# Antibody substitutions against a KTSC domain-containing protein

The target was a KTSC domain-containing protein from Pseudonocardiaceae: MLVRRQAVSSTSIASVGYDAGSSTLEVEFRNGHVYQYLEVAKRVYWELMSSESVGAYLNREIRDQHEFRRVR

The starting antibody Fv, numbered sequentially along each chain: VH: EVKLVESGGGLVKPGGSLKLSCAASGFTLSDSPMSWVRQTADKRLEWVASIDNNGVIDYSGSVKGRFTISRDIARNILYLQMSSLRSEDTAMYYCARILTLYWALAYWGQGTLVTVSA VL: DVVVTQTPLSLPVSLGDQASISCRSSQSLVRRSGNTYLEWYLQKPGQSPKLLIYKVSNRYSGVPDRFSGSGSGTDFTLKISRVEAEDLGVYYCFQTTVDPDTFGGGTKLEIK

Modelled complex:
């Protein structure tokens, strides 16, 4: 199930959403692909959204530490 | 100056409902994550629910499905709608502001008492 | 859920003593970036809790330097180097590193 997202300022990421009930982070990339990252803690989502670069934070802190699935 | 004032507490029977308000001043609710935290008579503290500045919500397992956190941005009020109340929900309910510079509960209201008793 | 255990439950002291309060988490609070969100709060009689320490060891604005926080992983400590009457009350640790956010059970600092 897709998560409600909001647009972000990033060269690679179009929008980000988070569902705390399922601990799921959803990221829409500017190429149109949408990924869900699993077991992402609420505090990690908050750090991502307050970071200077959402794209850099995602790559450094999330991408290789969480199972994920492509959902579009 | 930042100020948080809770209201809406009272005596309610099990299975009942109650809506708490937290009037915020000195900052805009859309700029800060907010939490509800409760304290039982034995002085234990329990996190209840949070809503961030983007409207993302999280609930503790003990209240999920029974409580709803919400806000009225225009009036700068945070709410906690409580339903299906149980005796274990009896507590002093605080609202608290999370400062993102510290990611901690930097400002707390004075609390509003909820008593659930037959 | 992460269980956060505080010891002691009650800590009687004389004014001027050093006090030490322990907070132990049932799982590690370390993250890849090294950031740990472990906080300490003081609730004085009749008042709301007040923030003392954030991110393990950083004093919040206006908190005297006799308060210090330390620790890592699962073990965290709040120390008060010289207890004053205004320090009496219940101390809580609070972790927000892993979901859900959880408080320790509290430690009452009181006069012998």
């Amino acid at each position: 199930m897709l998560v409600r997202r909001q647009a972000v300022s990033s060269t690679s990421i179009a929008s980000v959403g988070y569902d705390a009930g399922s601990s799921t982070l959803e990221v829409e990339f500017r190429n149109g692909h949408v990924y869900q990252y699993l077991e992402v803690a609420k505090r990690v989502y908050w750090e991502l959204m307050s970071s200077e670069s959402v794209g850099a934070y995602l790559n450094r802190e999330i991408r290789d530490q969480h199972e994920f699935r492509r959902v579009r | 100056e930042v100020k948080l004032v809770e209201s809406g507490g009272g005596l309610v029977k099990p299975g009942g409902s109650l809506k708490l308000s937290c009037a915020a001043s000195g900052f805009t609710l859309s700029d800060s994550p907010m939490s509800w935290v409760r304290q039982t008579a034995d002085k234990r503290l329990e996190w209840v629910a949070s809503i961030d500045n983007n409207g993302v919500i999280d609930y503790s397992g003990s209240v999920k499905g029974r409580f709803t956190i919400s806000r009225d941005i225009a009036r700068n009020i945070l709410y906690l709608q409580m339903s299906s109340l149980r005796s274990e929900d009896t507590a002093m309910y605080y609202c608290a502001r999370i400062l993102t510079l510290y990611w901690a509960l930097a400002y707390w209201g004075q609390g509003t008492l909820v008593t659930v008793s037959a | 859920d992460v269980v956060v255990t505080q010891t002691p439950l009650s800590l009687p002291v004389s004014l001027g003593d050093q006090a030490s309060i322990s907070c132990r988490s049932s799982q590690s609070l370390v993250r890849r970036s090294g950031n740990t969100y472990l906080e300490w709060y003081l609730q004085k009689p009749g008042q709301s809790p007040k923030l003392l320490i954030y991110k393990v060891s950083n004093r919040y604005s206006g908190v005297p330097d006799r308060f210090s926080g330390s620790g890592s992983g699962t073990d965290f400590t709040l120390k008060i180097s010289r207890v004053e009457a205004e320090d009496l009350g219940v101390y809580y640790c609070f972790q927000t590193t892993v979901d859900p956010d959880t408080f320790g059970g509290g430690t009452k600092l009181e006069i012998k």

All structures and effects on binding were computational predictions, not measurements.

## Serine in place of heavy Asp52

The predicted consequence of serine here in CDR-H2 was weaker binding. Both side chains rested against the target's Trp46, and new contacts appeared elsewhere, so the contacts did not explain the decline. The starting design remained the reference.

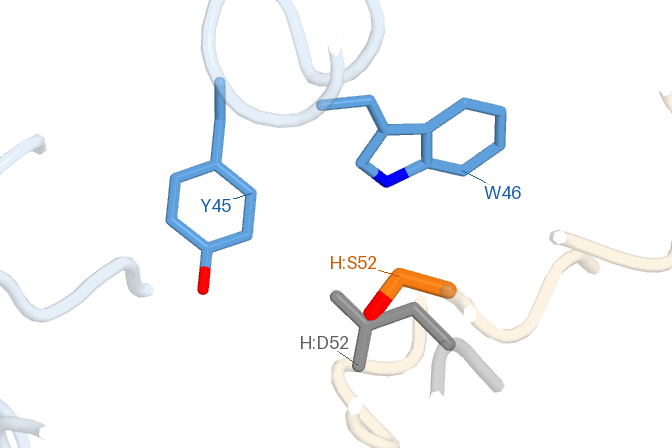
Serine (orange) in place of heavy Asp52 (gray), with the target's Tyr45 and Trp46 (blue). Each close-up shows one of several predicted models, with close polar atoms joined by dashes; some don't hold up in repeat predictions, and the text doesn't count them.

## Tyrosine in place of light Thr96

With tyrosine in this CDR-L3 position, the modelled association deteriorated sharply. Threonine had hydrogen-bonded to the target's Arg43, whereas tyrosine only leaned against it. The ring was probably too bulky, and we kept threonine.

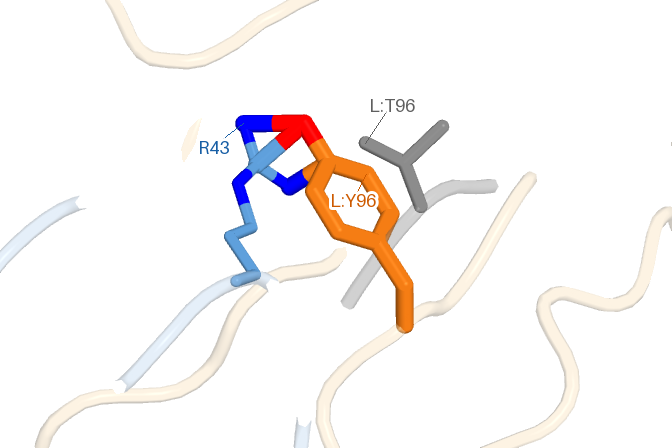
Tyrosine in place of light Thr96, beside the target's Arg43.

## Glutamate in place of light Asp99

So here was the story with glutamate in CDR-L3: it was predicted to bind worse. Aspartate had touched the target's Ala41 and hydrogen-bonded to the backbone of its Lys42. Glutamate did both and also reached the target's Arg43 backbone, but light Asp101 lost its salt bridge to Lys42. The extra length may have disturbed that pairing, and aspartate stayed.

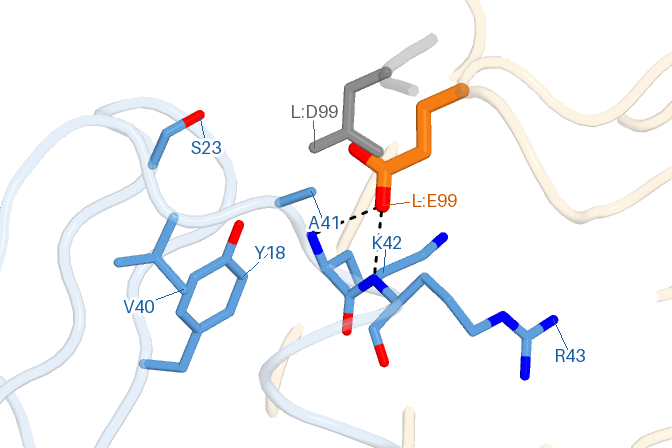
Glutamate in place of light Asp99, near the target's Ala41, Lys42 and Arg43.

## Leucine in place of heavy Trp103

This CDR-H3 substitution strengthened predicted binding. Leucine preserved tryptophan's backbone hydrogen bond to the target's Arg43 and its contact with Trp46, while also nestling against Arg43 and Glu47. Light Lys55 gained a salt bridge to that glutamate, although light Thr96 lost its hydrogen bond. A smaller hydrophobic group apparently fitted this helix better, and the design became the reference.

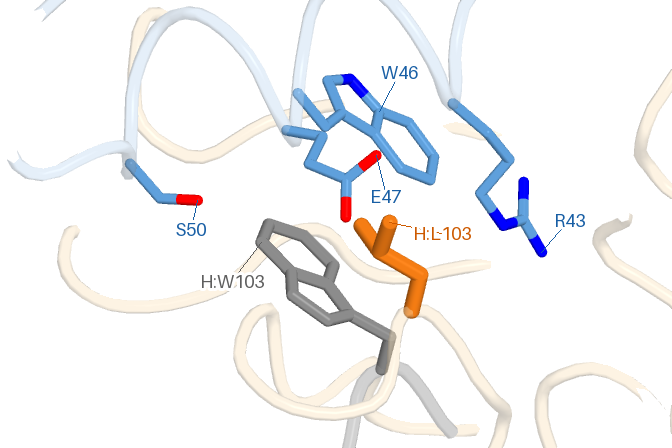
Leucine in place of heavy Trp103, with the target's Arg43, Trp46, Glu47 and Ser50.

## Arginine in place of heavy Leu103

With arginine at the same position, the computed association fell off steeply. It kept the backbone hydrogen bond and formed a salt bridge with the target's Glu47, but gave up leucine's packing against Arg43 and Trp46. An ion pair seemed a poor trade for that nonpolar contact, so we retained leucine.

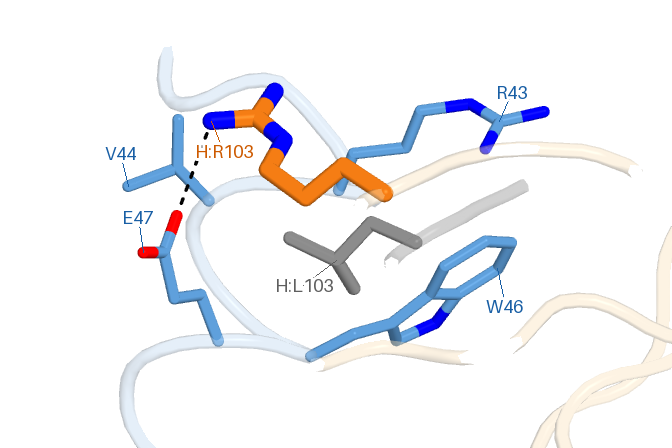
Arginine in place of heavy Leu103, with the target's Arg43, Trp46 and Glu47.

## Serine in place of heavy Asp52, alongside Leu103

On this background, serine was expected to bind about as well as the reference. Like aspartate, it lay against the target's Trp46, while heavy Val56 and Thr100 picked up contacts. The earlier penalty apparently depended on context, but with nothing gained, aspartate stayed.

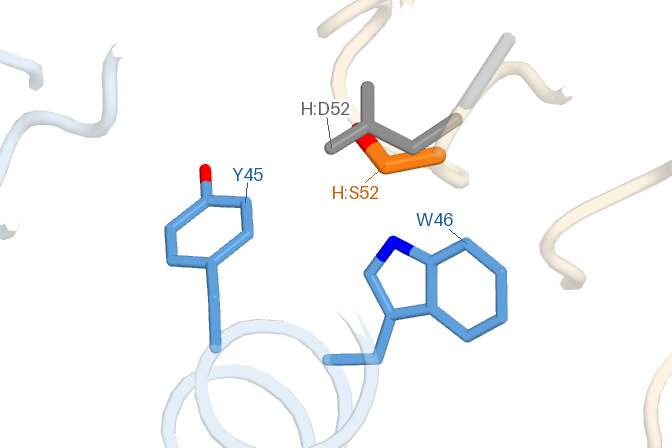
Serine in place of heavy Asp52, near the target's Tyr45 and Trp46.

## Asparagine in place of light Thr97

Asparagine here left predicted binding essentially unchanged. Both residues merely grazed the target's Ala41, suggesting that this CDR-L3 side chain contributed little. The reference stood.

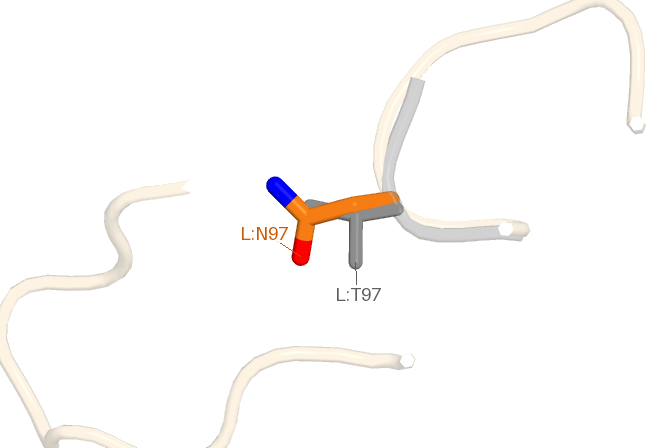
Asparagine in place of light Thr97, with no target residue near enough to draw.

## Valine in place of light Thr96

With valine, the modelled association weakened. In this reference, threonine simply packed against the target's Arg43, as did valine, so a lost hydrogen bond to that arginine was not the explanation. However, heavy Leu103 lost contact with the target's Trp46, and light Tyr37 with Arg43. Threonine may have positioned its neighbours better, and we kept it.

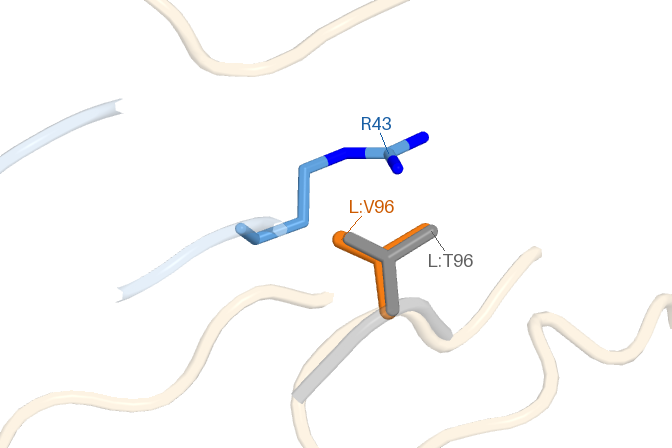
Valine in place of light Thr96, beside the target's Arg43.

## Asparagine in place of light Asp101

As for this CDR-L3 variant, it was predicted to bind worse. In the reference, aspartate formed salt bridges with the target's Lys42 and Arg43; neutral asparagine scarcely reached either. Losing that polar grip probably mattered, and the substitution was dropped.

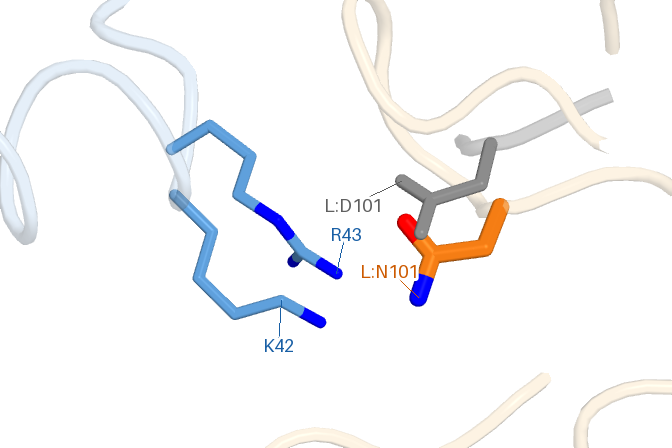
Asparagine in place of light Asp101, with the target's Lys42 and Arg43.

## Glutamine in place of light Asp101

The computed result of glutamine was preserved binding. It also gave up both salt bridges, but hydrogen-bonded to the target's Arg43. Its extra methylene presumably supplied the reach that asparagine lacked, so charge did not appear essential here. The reference still kept aspartate.

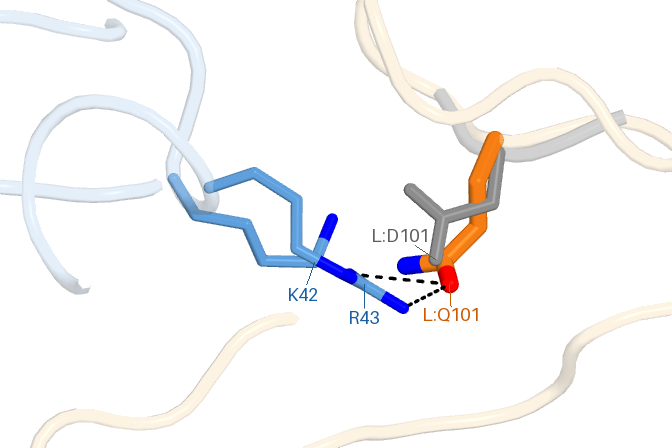
Glutamine in place of light Asp101, with the target's Lys42 and Arg43.

## Leucine in place of light Asp99

With this leucine, the predicted association deteriorated badly. Aspartate had by now engaged the target's Lys42 through both a backbone hydrogen bond and a salt bridge. Leucine's side chain could offer neither, and only brushed the target's Tyr18, Ala20, Ser23 and Lys42. We kept aspartate.

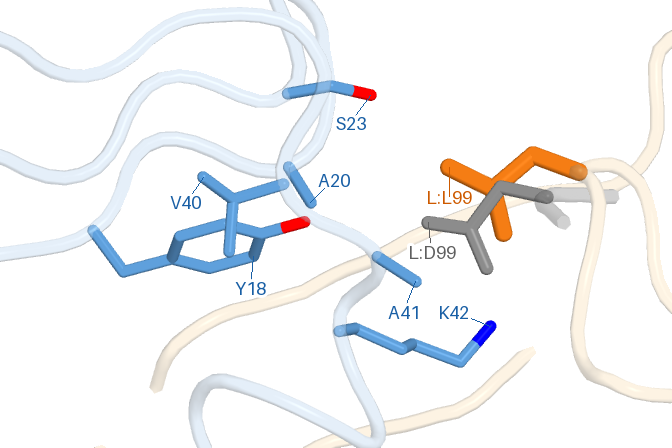
Leucine in place of light Asp99, near the target's Tyr18, Ala20, Ser23 and Lys42.

## Tyrosine in place of heavy Ser50

Here was how this CDR-H2 variant fared: it was expected to bind far worse. Serine had touched the target's Trp46, and tyrosine reached Lys42 as well. But heavy Trp47 and Asp58 both lost hold of that lysine, salt bridge included. The ring probably crowded them out, so serine stayed.

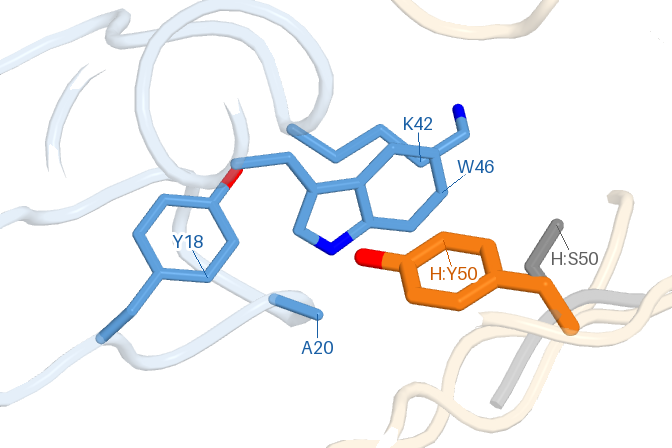
Tyrosine in place of heavy Ser50, with the target's Lys42 and Trp46.

## Arginine in place of light Asp99

Arginine greatly weakened predicted binding. No reliable bound arrangement emerged, so we could not read its contacts. A positive charge where aspartate had paired with the target's Lys42 would plausibly be repelled. The reference was unchanged.

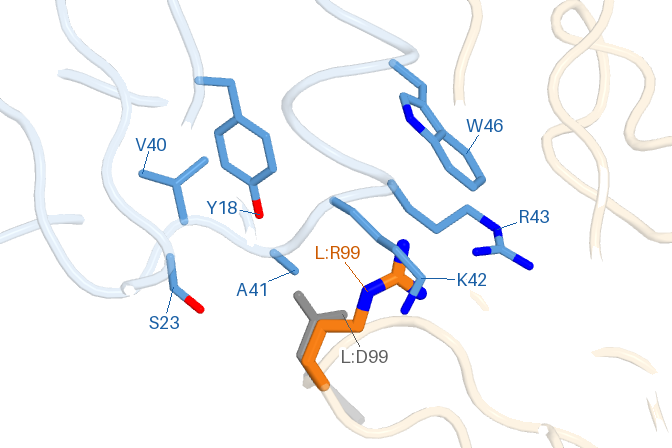
Arginine in place of light Asp99, overlaid on the reference's pose near the target's Lys42 and Arg43.

## Phenylalanine in place of heavy Asn54

With phenylalanine in CDR-H2, the modelled association improved. Asparagine had hydrogen-bonded to the target's Gln6; the ring instead lay against both Gln6 and Met49, and heavy Asp52 gained a hydrogen bond to the target's Tyr45. Covering methionine's nonpolar surface likely outweighed the lost bond. This became the reference, with Leu103 carried along.

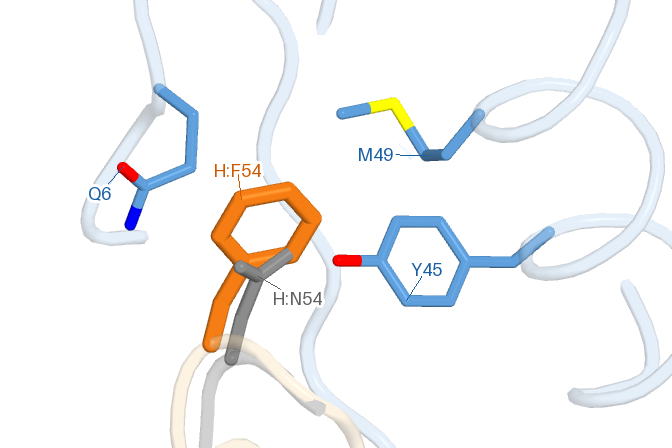
Phenylalanine in place of heavy Asn54, with the target's Gln6, Tyr45 and Met49.

## Isoleucine in place of heavy Pro33

This CDR-H1 variant was predicted to bind better. Proline and isoleucine both sat against the target's Trp46, and light Arg31 actually lost a hydrogen bond, so the contacts gave no clear reason. Perhaps the branched side chain fitted the indole more snugly. Isoleucine joined the reference.

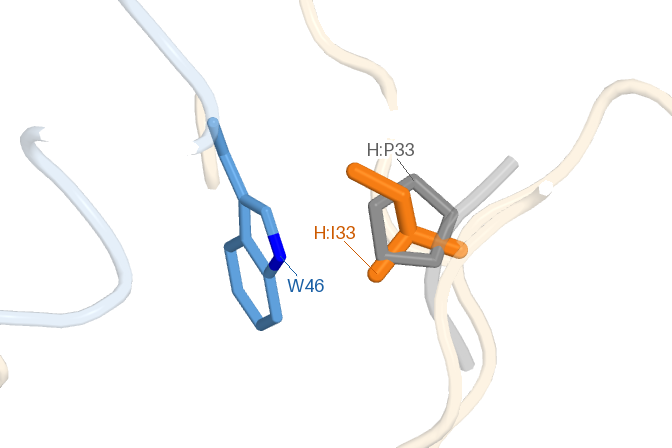
Isoleucine in place of heavy Pro33, beside the target's Trp46.

## Phenylalanine in place of heavy Ile33

The computed consequence of phenylalanine was weaker binding. It still met the target's Trp46, but heavy Leu103 no longer packed against the target's Arg43. The larger ring may have nudged the neighbouring loop, and isoleucine stayed.

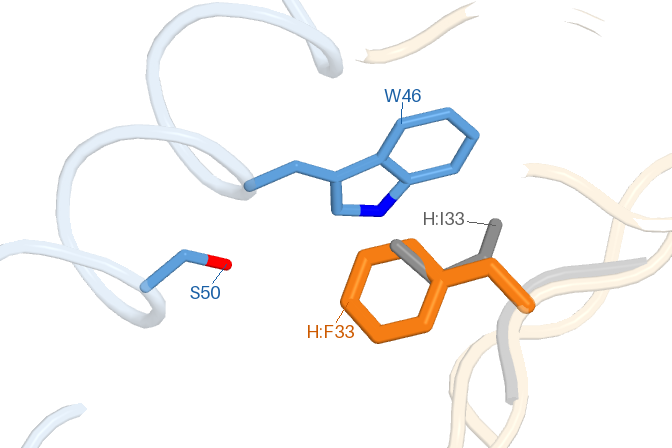
Phenylalanine in place of heavy Ile33, with the target's Trp46 and Ser50.

## The resulting design and the target's preferences

The best design carried heavy Ile33, Phe54 and Leu103, with the light chain unchanged. It had a confidently modelled interface and was predicted to bind far better than the start.

Its sequence was: VH: EVKLVESGGGLVKPGGSLKLSCAASGFTLSDSIMSWVRQTADKRLEWVASIDNFGVIDYSGSVKGRFTISRDIARNILYLQMSSLRSEDTAMYYCARILTLYLALAYWGQGTLVTVSA VL: DVVVTQTPLSLPVSLGDQASISCRSSQSLVRRSGNTYLEWYLQKPGQSPKLLIYKVSNRYSGVPDRFSGSGSGTDFTLKISRVEAEDLGVYYCFQTTVDPDTFGGGTKLEIK

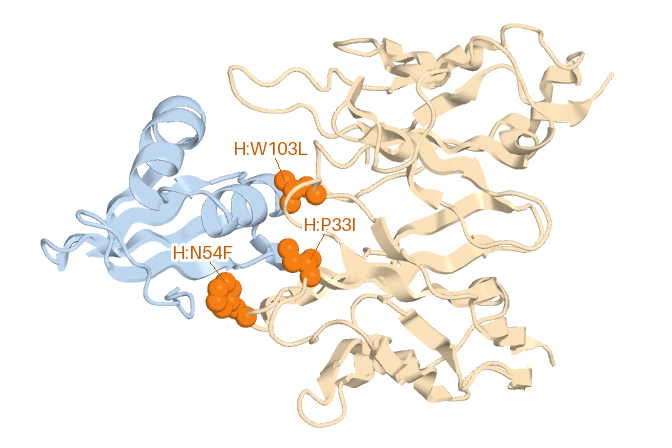
The whole complex, with the target pale blue, the binder pale orange and the substituted side chains as orange spheres.

So what did this target want? The interface centred on its helix bearing Lys42, Arg43, Trp46 and Glu47. Around Trp46, the predictions favoured medium-sized aliphatic side chains at heavy 33 and 103 and a small residue at heavy 50. An aromatic ring paid off at heavy 54, against the target's Gln6 and Met49.

The target's Lys42 and Arg43 were met by heavy Asp58 and light Asp99 and Asp101. Light 99 preferred aspartate even over glutamate, whereas light 101 also accepted glutamine. Light 96 did best with threonine. Light Asn35, Tyr37 and Lys55 bonded to the target's Glu47, though they were never varied.

The predictions argued against large rings at heavy 33, heavy 50 and light 96, arginine at heavy 103, and anything greasy or positive at light 99. Above all, they favoured side chains that fitted without costing their neighbours a hold on the target's Lys42, Arg43 or Trp46.